# Shaping a minibinder against a bacterial methyltransferase

The target is a bacterial class I SAM-dependent methyltransferase.

Target sequence: MRKVSLNSPASELNPPEPEGNAPDGRRAVIDTEYEREVARMYDEKQNDFNLLLGKETNLVHHHFGIGDFDRSPGALQDESAIQRRLHELENAQTERLLDLLDGLGPEHRIFDGGSGRGGTAFMAHERLGCSVDGATISQYQRGFAERSAHERGCADKVRFHFMNMLRTGLPTATVDAALTNEVTMYVSDLTALFREFARIVKPGGRYVFATWAVDESGSGDEIISAIDRHYACTMHTRGAYLRALLESGFVPYHVAQMDEDALPYWELRGRSEHSDTIEKLFIDGYDTSTIAYLMVAAERIGP

Starting minibinder: MKVKIEYFGEDVSVEVEGNRIKITISKDASLRDIIKAFAEIMLFAADQGDKDLDLEINGKDYSIVDFMREVYDEHEEK

Predicted complex (target, then binder):
Amino acid sequence: MRKVSLNSPASELNPPEPEGNAPDGRRAVIDTEYEREVARMYDEKQNDFNLLLGKETNLVHHHFGIGDFDRSPGALQDESAIQRRLHELENAQTERLLDLLDGLGPEHRIFDGGSGRGGTAFMAHERLGCSVDGATISQYQRGFAERSAHERGCADKVRFHFMNMLRTGLPTATVDAALTNEVTMYVSDLTALFREFARIVKPGGRYVFATWAVDESGSGDEIISAIDRHYACTMHTRGAYLRALLESGFVPYHVAQMDEDALPYWELRGRSEHSDTIEKLFIDGYDTSTIAYLMVAAERIGP
Amino acid sequence: MKVKIEYFGEDVSVEVEGNRIKITISKDASLRDIIKAFAEIMLFAADQGDKDLDLEINGKDYSIVDFMREVYDEHEEK
Repeated sequence: MRKVSLNSPASELNPPEPEGNAPDGRRAVIDTEYEREVARMYDEKQNDFNLLLGKETNLVHHHFGIGDFDRSPGALQDESAIQRRLHELENAQTERLLDLLDGLGPEHRIFDGGSGRGGTAFMAHERLGCSVDGATISQYQRGFAERSAHERGCADKVRFHFMNMLRTGLPTATVDAALTNEVTMYVSDLTALFREFARIVKPGGRYVFATWAVDESGSGDEIISAIDRHYACTMHTRGAYLRALLESGFVPYHVAQMDEDALPYWELRGRSEHSDTIEKLFIDGYDTSTIAYLMVAAERIGP
Repeated sequence: MKVKIEYFGEDVSVEVEGNRIKITISKDASLRDIIKAFAEIMLFAADQGDKDLDLEINGKDYSIVDFMREVYDEHEEK
């Protein structure tokens, strides 16, 4: 009986279950009330916009997209065309994140924290040839991603675990890299997360991530609290990410702020029949420099 | 671009002039203040987009990674 992961900021929050007893001396995979709520929400929401966007390619993502779209009056007039383009922007986002892992190959092992339904993990394996171990606290997501791995013929290399990424249980220095793809806004203690990643990532290995964050100039803005309420998350400032990395033995060597690339996804999503109020919040957030979209690569150096 | 000097406690200061970043760190500087300074440098780098930055620490050119390795070694904990 397994339950569920911490995952994507999109509309896909499910609460935890169960209060399992870990083997002697270890904490349960799902431990806090917030983790239980996230796991339950993901276990219960199985027919969502993320699934719809990924159905034709069998790549289901739990993150936003980057890149532009054809704005001419005749373009993207029907819902299928809009959804297909949104999915292309999701894929472009993941390709940009995977650029930060260039040089890894079939002999390397990657940890995917908050792996969702597997989209990032499958793209990483397809592009780099690496093995991938994904962590989720959603039993539904684990099952979905595992079935997708079998259907894709890569289940021997791309594996998904019922696992809390704050306490993975993996051996020290066992992965060549870790990634999180729009996950960390569901983690209140960034230092705890990054210290666990620093433990499992080999010395000289990488941590790469994409996130949306508070621009320090926008701290306290109502846009931030509205987004946080919509996703039941808590955005961190850009500086909080950088300080927590450095405190945990990761040195950022690439920090990209990609707001102009991130904005068009929300403009296009706002044209969909599935649009809600969230699209305007992100548009306004980027337009006023209240929020920031970051991709970061850091090297595991410290103790 | 004209540049500010920012202080992180009494022992770390950062001066930014164009793409050149000069960091002065005293021997008594805490790891915490060094980290705060480097986080601010990285925010500045993010704000500059794709521009390469020249990093000088106490008069010597460094990569961020190489310097932080020395800092961690000097402030070694468990």

Every structure and every effect on binding described here is a computational prediction, not a measurement.

## The aromatic ring on helix 2 and the middle of helix 1

The first step makes the substitution Tyr72→Glu in the binder's helix 2. It ranks far lower than the template, meaning the best design so far, which for now is the starting sequence. Tyr72 hydrogen-bonds to the backbone of target Leu246 and rests against Gly249, Val251 and Ile301. With glutamate, the prediction finds no reliable placement for the binder. A charged side chain is probably a poor substitute for a ring on this nonpolar patch.

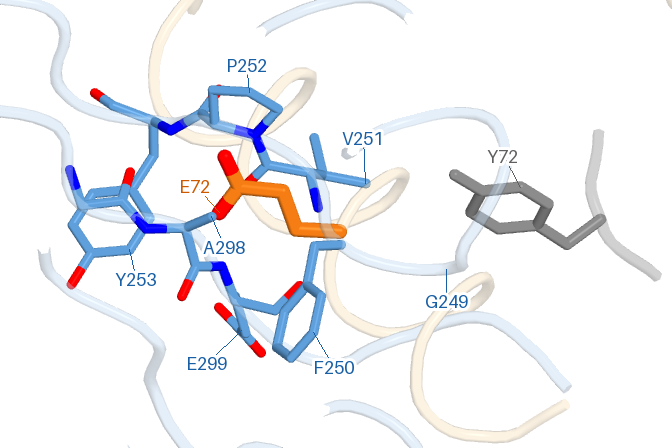
Tyr72→Glu laid onto the template's pose, with the old side chain in gray, the new one in orange and target residues, including Gly249 and Val251, in blue. Here and below, any dashes link polar atoms that lie close in one sampled model; the text counts only contacts that most of the models share.

On helix 1, Leu43→Phe is expected to hurt badly. The leucine sits against target Arg238, Gly239 and Leu242, whereas the variant has no dependable pose. Both side chains are hydrophobic, so the likely trouble is the ring's size and shape.

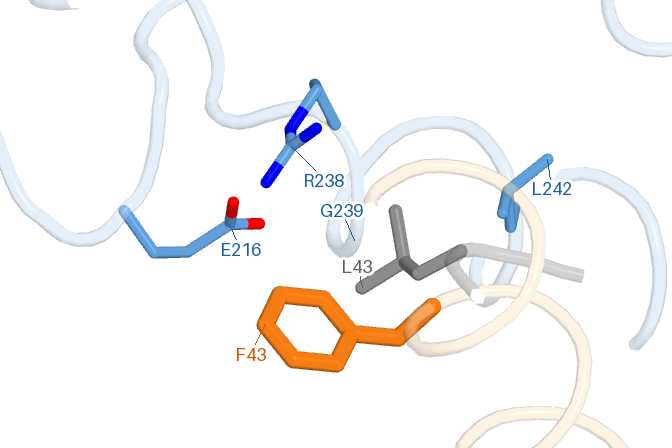
Leu43→Phe beside target Glu216, Arg238, Gly239 and Leu242.

Pairing Leu43→Gln with Arg69→Leu comes out far behind in the prediction. Glutamine puts a polar group where leucine meets target Leu242. On helix 2, losing Arg69 removes a side chain that forms a salt bridge with target Glu299 and touches Ile301. The binder's placement becomes uncertain, and either substitution could be responsible.

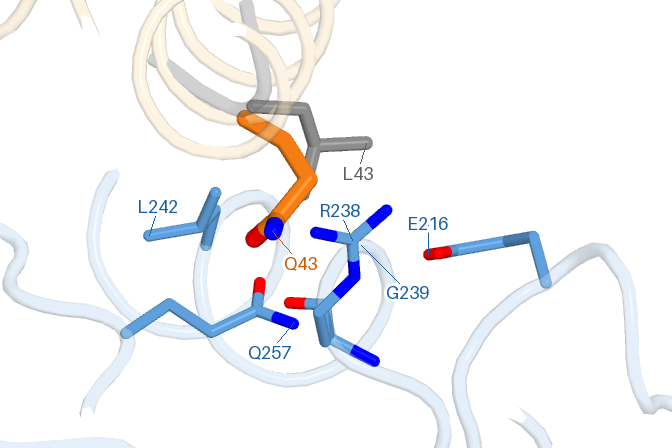
Leu43→Gln laid onto the template's pose, near target Arg238, Gly239 and Leu242.

## Helix 2 and the patch around target Leu246

Met68→Phe, on helix 2, ranks far higher and becomes the template. The ring touches the same target residues as the methionine, Leu246 and Val251, but its broad, rigid face may fill the space better. Elsewhere, the binder's Lys51 now reaches target His254 and Ala256, and its Ile64 meets target Tyr253, while its Ala39 eases away from target Leu242.

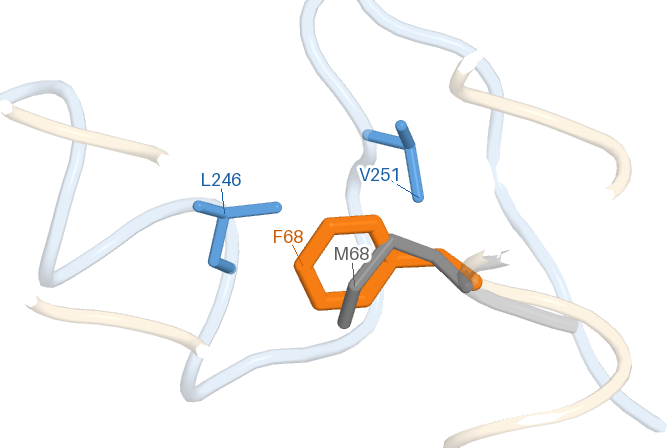
Met68→Phe with target Leu246 and Val251.

Next door, Arg69→Ser comes out far behind this new template. Serine is short and neutral, so it cannot reproduce the salt bridge to target Glu299 and is unlikely to reach Ile301. No convincing complex emerges.

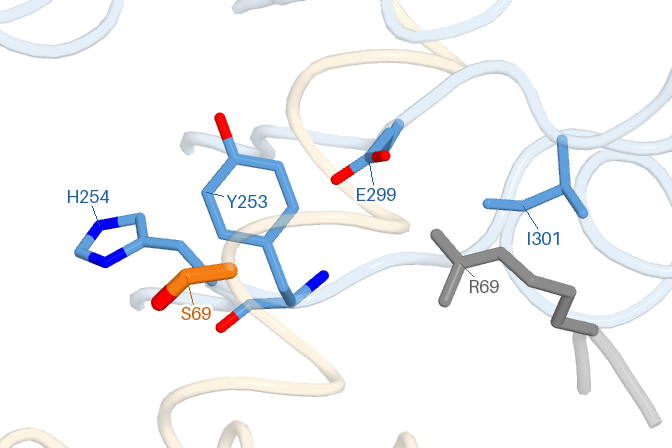
Arg69→Ser laid onto the template's pose, near target Tyr253, Glu299 and Ile301.

Arg69→Tyr ranks far lower too, again without a trustworthy pose. Tyrosine offers bulk and a hydrogen-bonding group but no positive charge. Together with the serine result, this suggests that arginine's long reach and its pairing with target Glu299 are what matter.

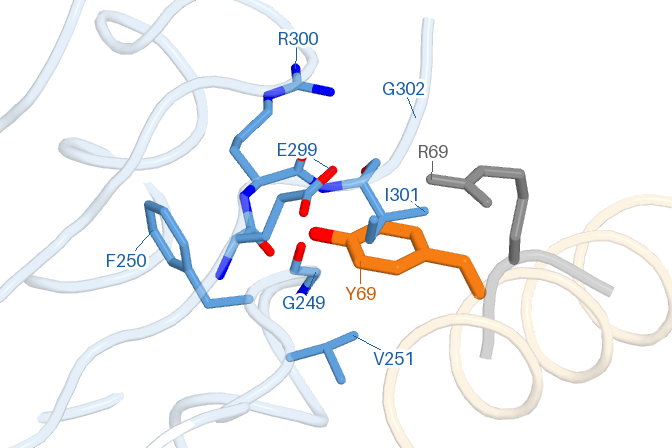
Arg69→Tyr laid onto the template's pose, near target Val251, Glu299 and Ile301.

The next step combines Ala39→Phe on helix 1 with the reversion Phe68→Met, and is expected to hurt greatly. In the template, Ala39 only grazes target Leu242, Arg243 and Leu246. Giving up the ring at 68 presumably costs something, but the variant cannot be placed reliably at all. Since it differs from the starting design only by Phe39, crowding there is a plausible cause.

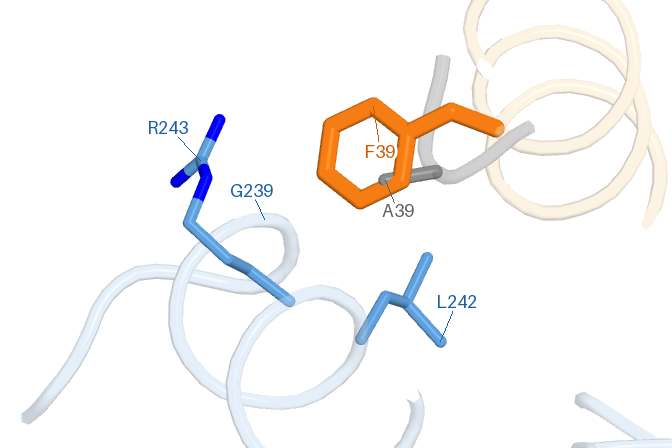
Ala39→Phe facing target Gly239, Leu242 and Arg243.

With Tyr72→Phe, the design ranks far lower. Removing just the hydroxyl eliminates the hydrogen bond to the backbone of target Leu246. The ring stays against Gly249 and Ile301 but loses Val251, so the hydroxyl may also help to seat it.

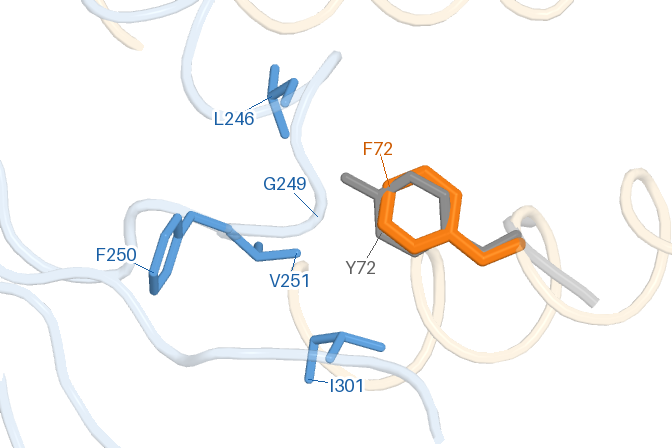
Tyr72→Phe among target Leu246, Gly249, Val251 and Ile301.

## Helix 1 and the loop beyond it

Together, Ala39→Pro and Leu43→Lys come out far behind in the prediction. Pro39 contacts target Leu242, Arg243 and Leu246, while Lys43 trades target Arg238 and Leu242 for a salt bridge with Glu216. Other contacts disappear: binder Ile35 with target Arg243, Met42 with Leu246, and Tyr72 with Val251. Proline may distort the helix, and lysine may suit the site poorly despite its salt bridge, but their effects cannot be separated.

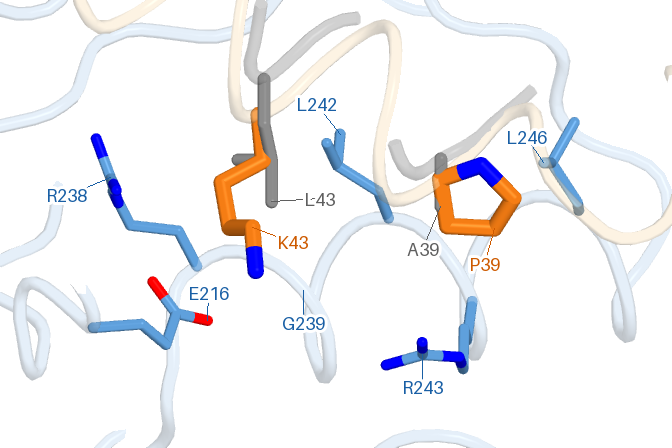
Ala39→Pro and Leu43→Lys with target Glu216, Leu242, Arg243 and Leu246.

Phe38→Asp with Leu43→Tyr is expected to hurt severely, and leaves the binding pose unresolved. Phe38 only brushes target Leu246, but a charge in its place could unsettle the binder's own fold. Tyrosine at 43 may crowd the site by target Gly239 and Leu242, as suspected for phenylalanine.

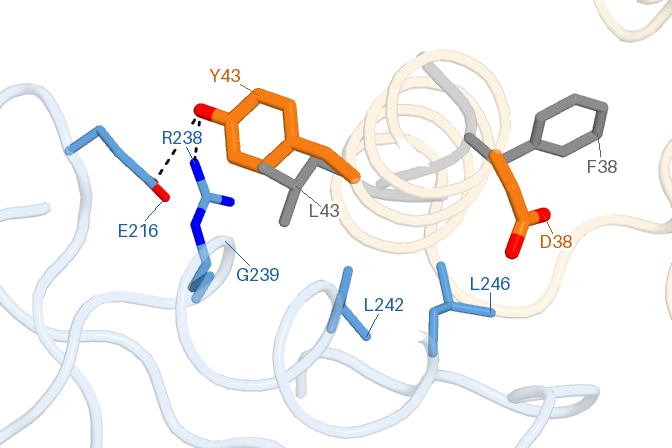
Phe38→Asp and Leu43→Tyr near target Arg238, Gly239, Leu242 and Leu246.

Leu43→Ile with Lys51→Glu comes out ahead, and both substitutions enter the template. Ile43 stays against target Arg238 and Leu242, though not Gly239. In the binder's loop, Glu51 keeps the contacts with target His254 and Ala256 and adds a backbone-to-backbone hydrogen bond with Val255. That bond does not use the side chain, so any benefit may come from how the loop lies against the target strand. Neither substitution is tested alone.

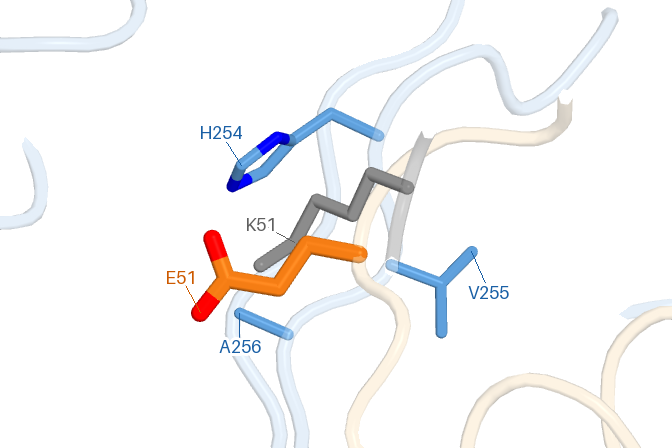
Lys51→Glu alongside target His254, Val255 and Ala256.

Ile35→Lys, on helix 1, leaves the ranking about level, so the template stands. Isoleucine touches target Arg243, Leu246 and Glu247; lysine keeps only Leu246 and hydrogen-bonds to its backbone. The binder's Tyr72 loses its own bond to that backbone and its contact with Gly249. Binder Val65 also leaves target Val251, while Ile43 gains target Gly239. The gains and losses may roughly cancel.

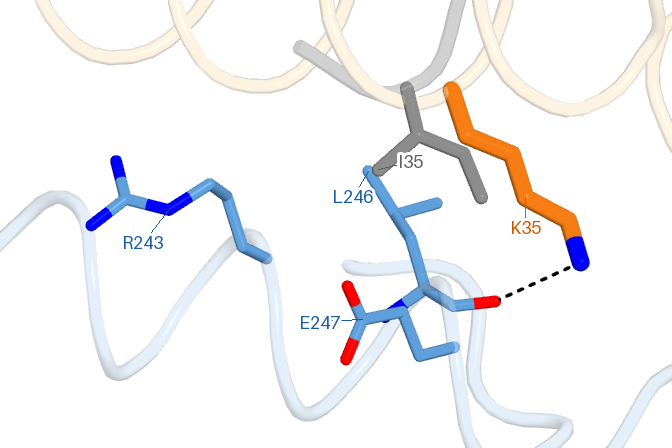
Ile35→Lys beside target Arg243, Leu246 and Glu247.

Met42→Ile plus the reversion Ile43→Leu is expected to make little difference, and is not carried forward. Binder position 42 keeps target Leu242 but exchanges Leu246 and Pro252 for Val255, which the binder's Glu51 now also leans on. Leu43 has the same partners as Ile43. These helix 1 positions seem to tolerate some swapping among similarly sized hydrophobic residues.

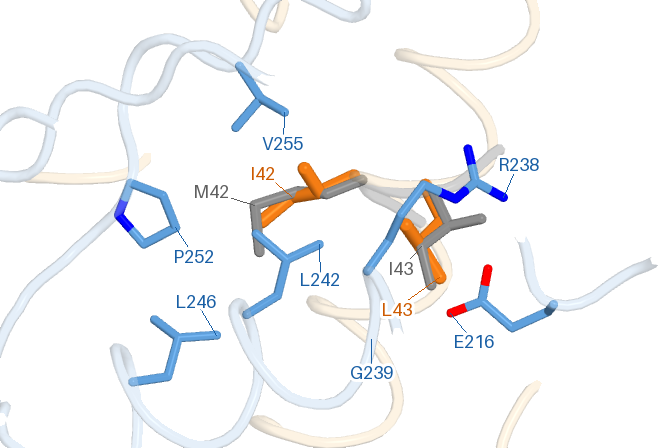
Met42→Ile and Ile43→Leu with target Arg238, Leu242, Leu246, Pro252 and Val255.

## The edges of the interface

Combining Ile35→Leu and Asp47→Glu on helix 1 ranks far lower. Leu35 retains target Leu246 and Glu247 but loses Arg243. Glu47, like the aspartate, forms a salt bridge with target Arg238 while lying near the negatively charged Asp215. Binder Ala46 gains a contact with target Val255. These modest shifts do not explain so large a drop.

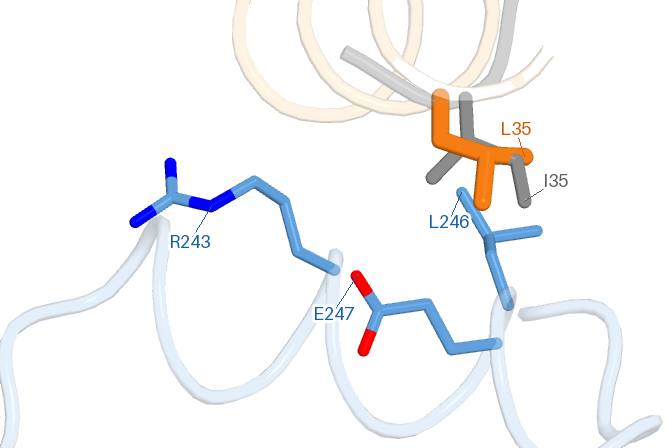
Ile35→Leu beside target Arg243, Leu246 and Glu247.

Glu51→Tyr with Tyr72→Leu comes out far behind in the prediction. Tyr51 makes no lasting contact with the target, so the loop's backbone bond to Val255 is gone. Leu72 reaches only target Ile301 and lacks the hydrogen bond to Leu246, while binder Val65 loses touch with Ile301. Both sites give up interactions, and both may contribute.

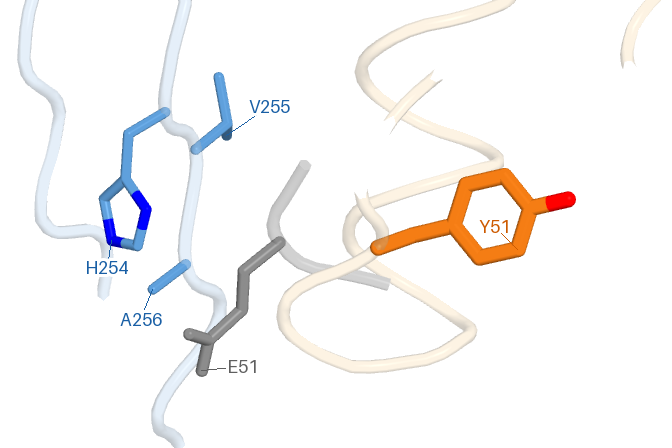
Glu51→Tyr near target His254, Val255 and Ala256.

## What this target wants from a binder

The best design carries Leu43→Ile, Lys51→Glu and Met68→Phe. It ranks far higher than the start, and its interface is predicted with confidence.

Best design: MKVKIEYFGEDVSVEVEGNRIKITISKDASLRDIIKAFAEIMIFAADQGDEDLDLEINGKDYSIVDFFREVYDEHEEK

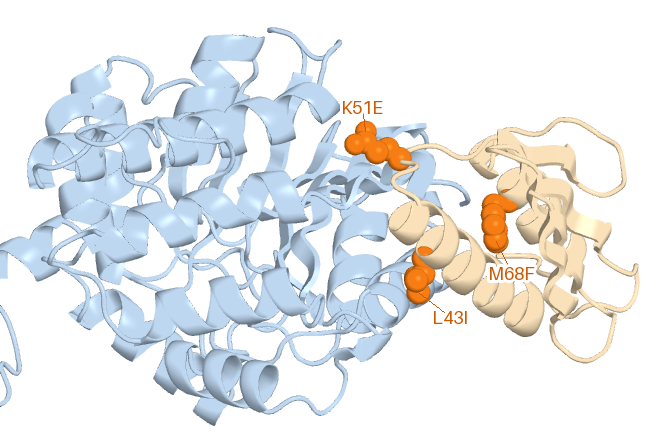
The whole final complex, with the target in pale blue, the binder in pale orange and the substituted Ile43, Glu51 and Phe68 side chains as orange spheres.

On the binder's helix 2, the predictions favor phenylalanine at 68 against target Leu246 and Val251, the only gain traced to a single substitution. They also favor arginine at 69 to pair with target Glu299, and tyrosine at 72, whose ring covers nonpolar surface while its hydroxyl reaches the backbone of target Leu246.

On helix 1, they favor medium-sized hydrophobic side chains at 42 and 43 around target Leu242. The best design also keeps a small alanine at 39, Asp47 opposite target Arg238, and Ile35, although lysine ranks similarly there. Its loop lies along the target strand, with the backbone of Glu51 bonded to Val255.

The predictions argue against an aromatic ring at 43, removing the charge at 69, and dropping the hydroxyl at 72. Polar residues at 43 and bulk or proline at 39 also look unfavorable, though that evidence comes only from paired substitutions.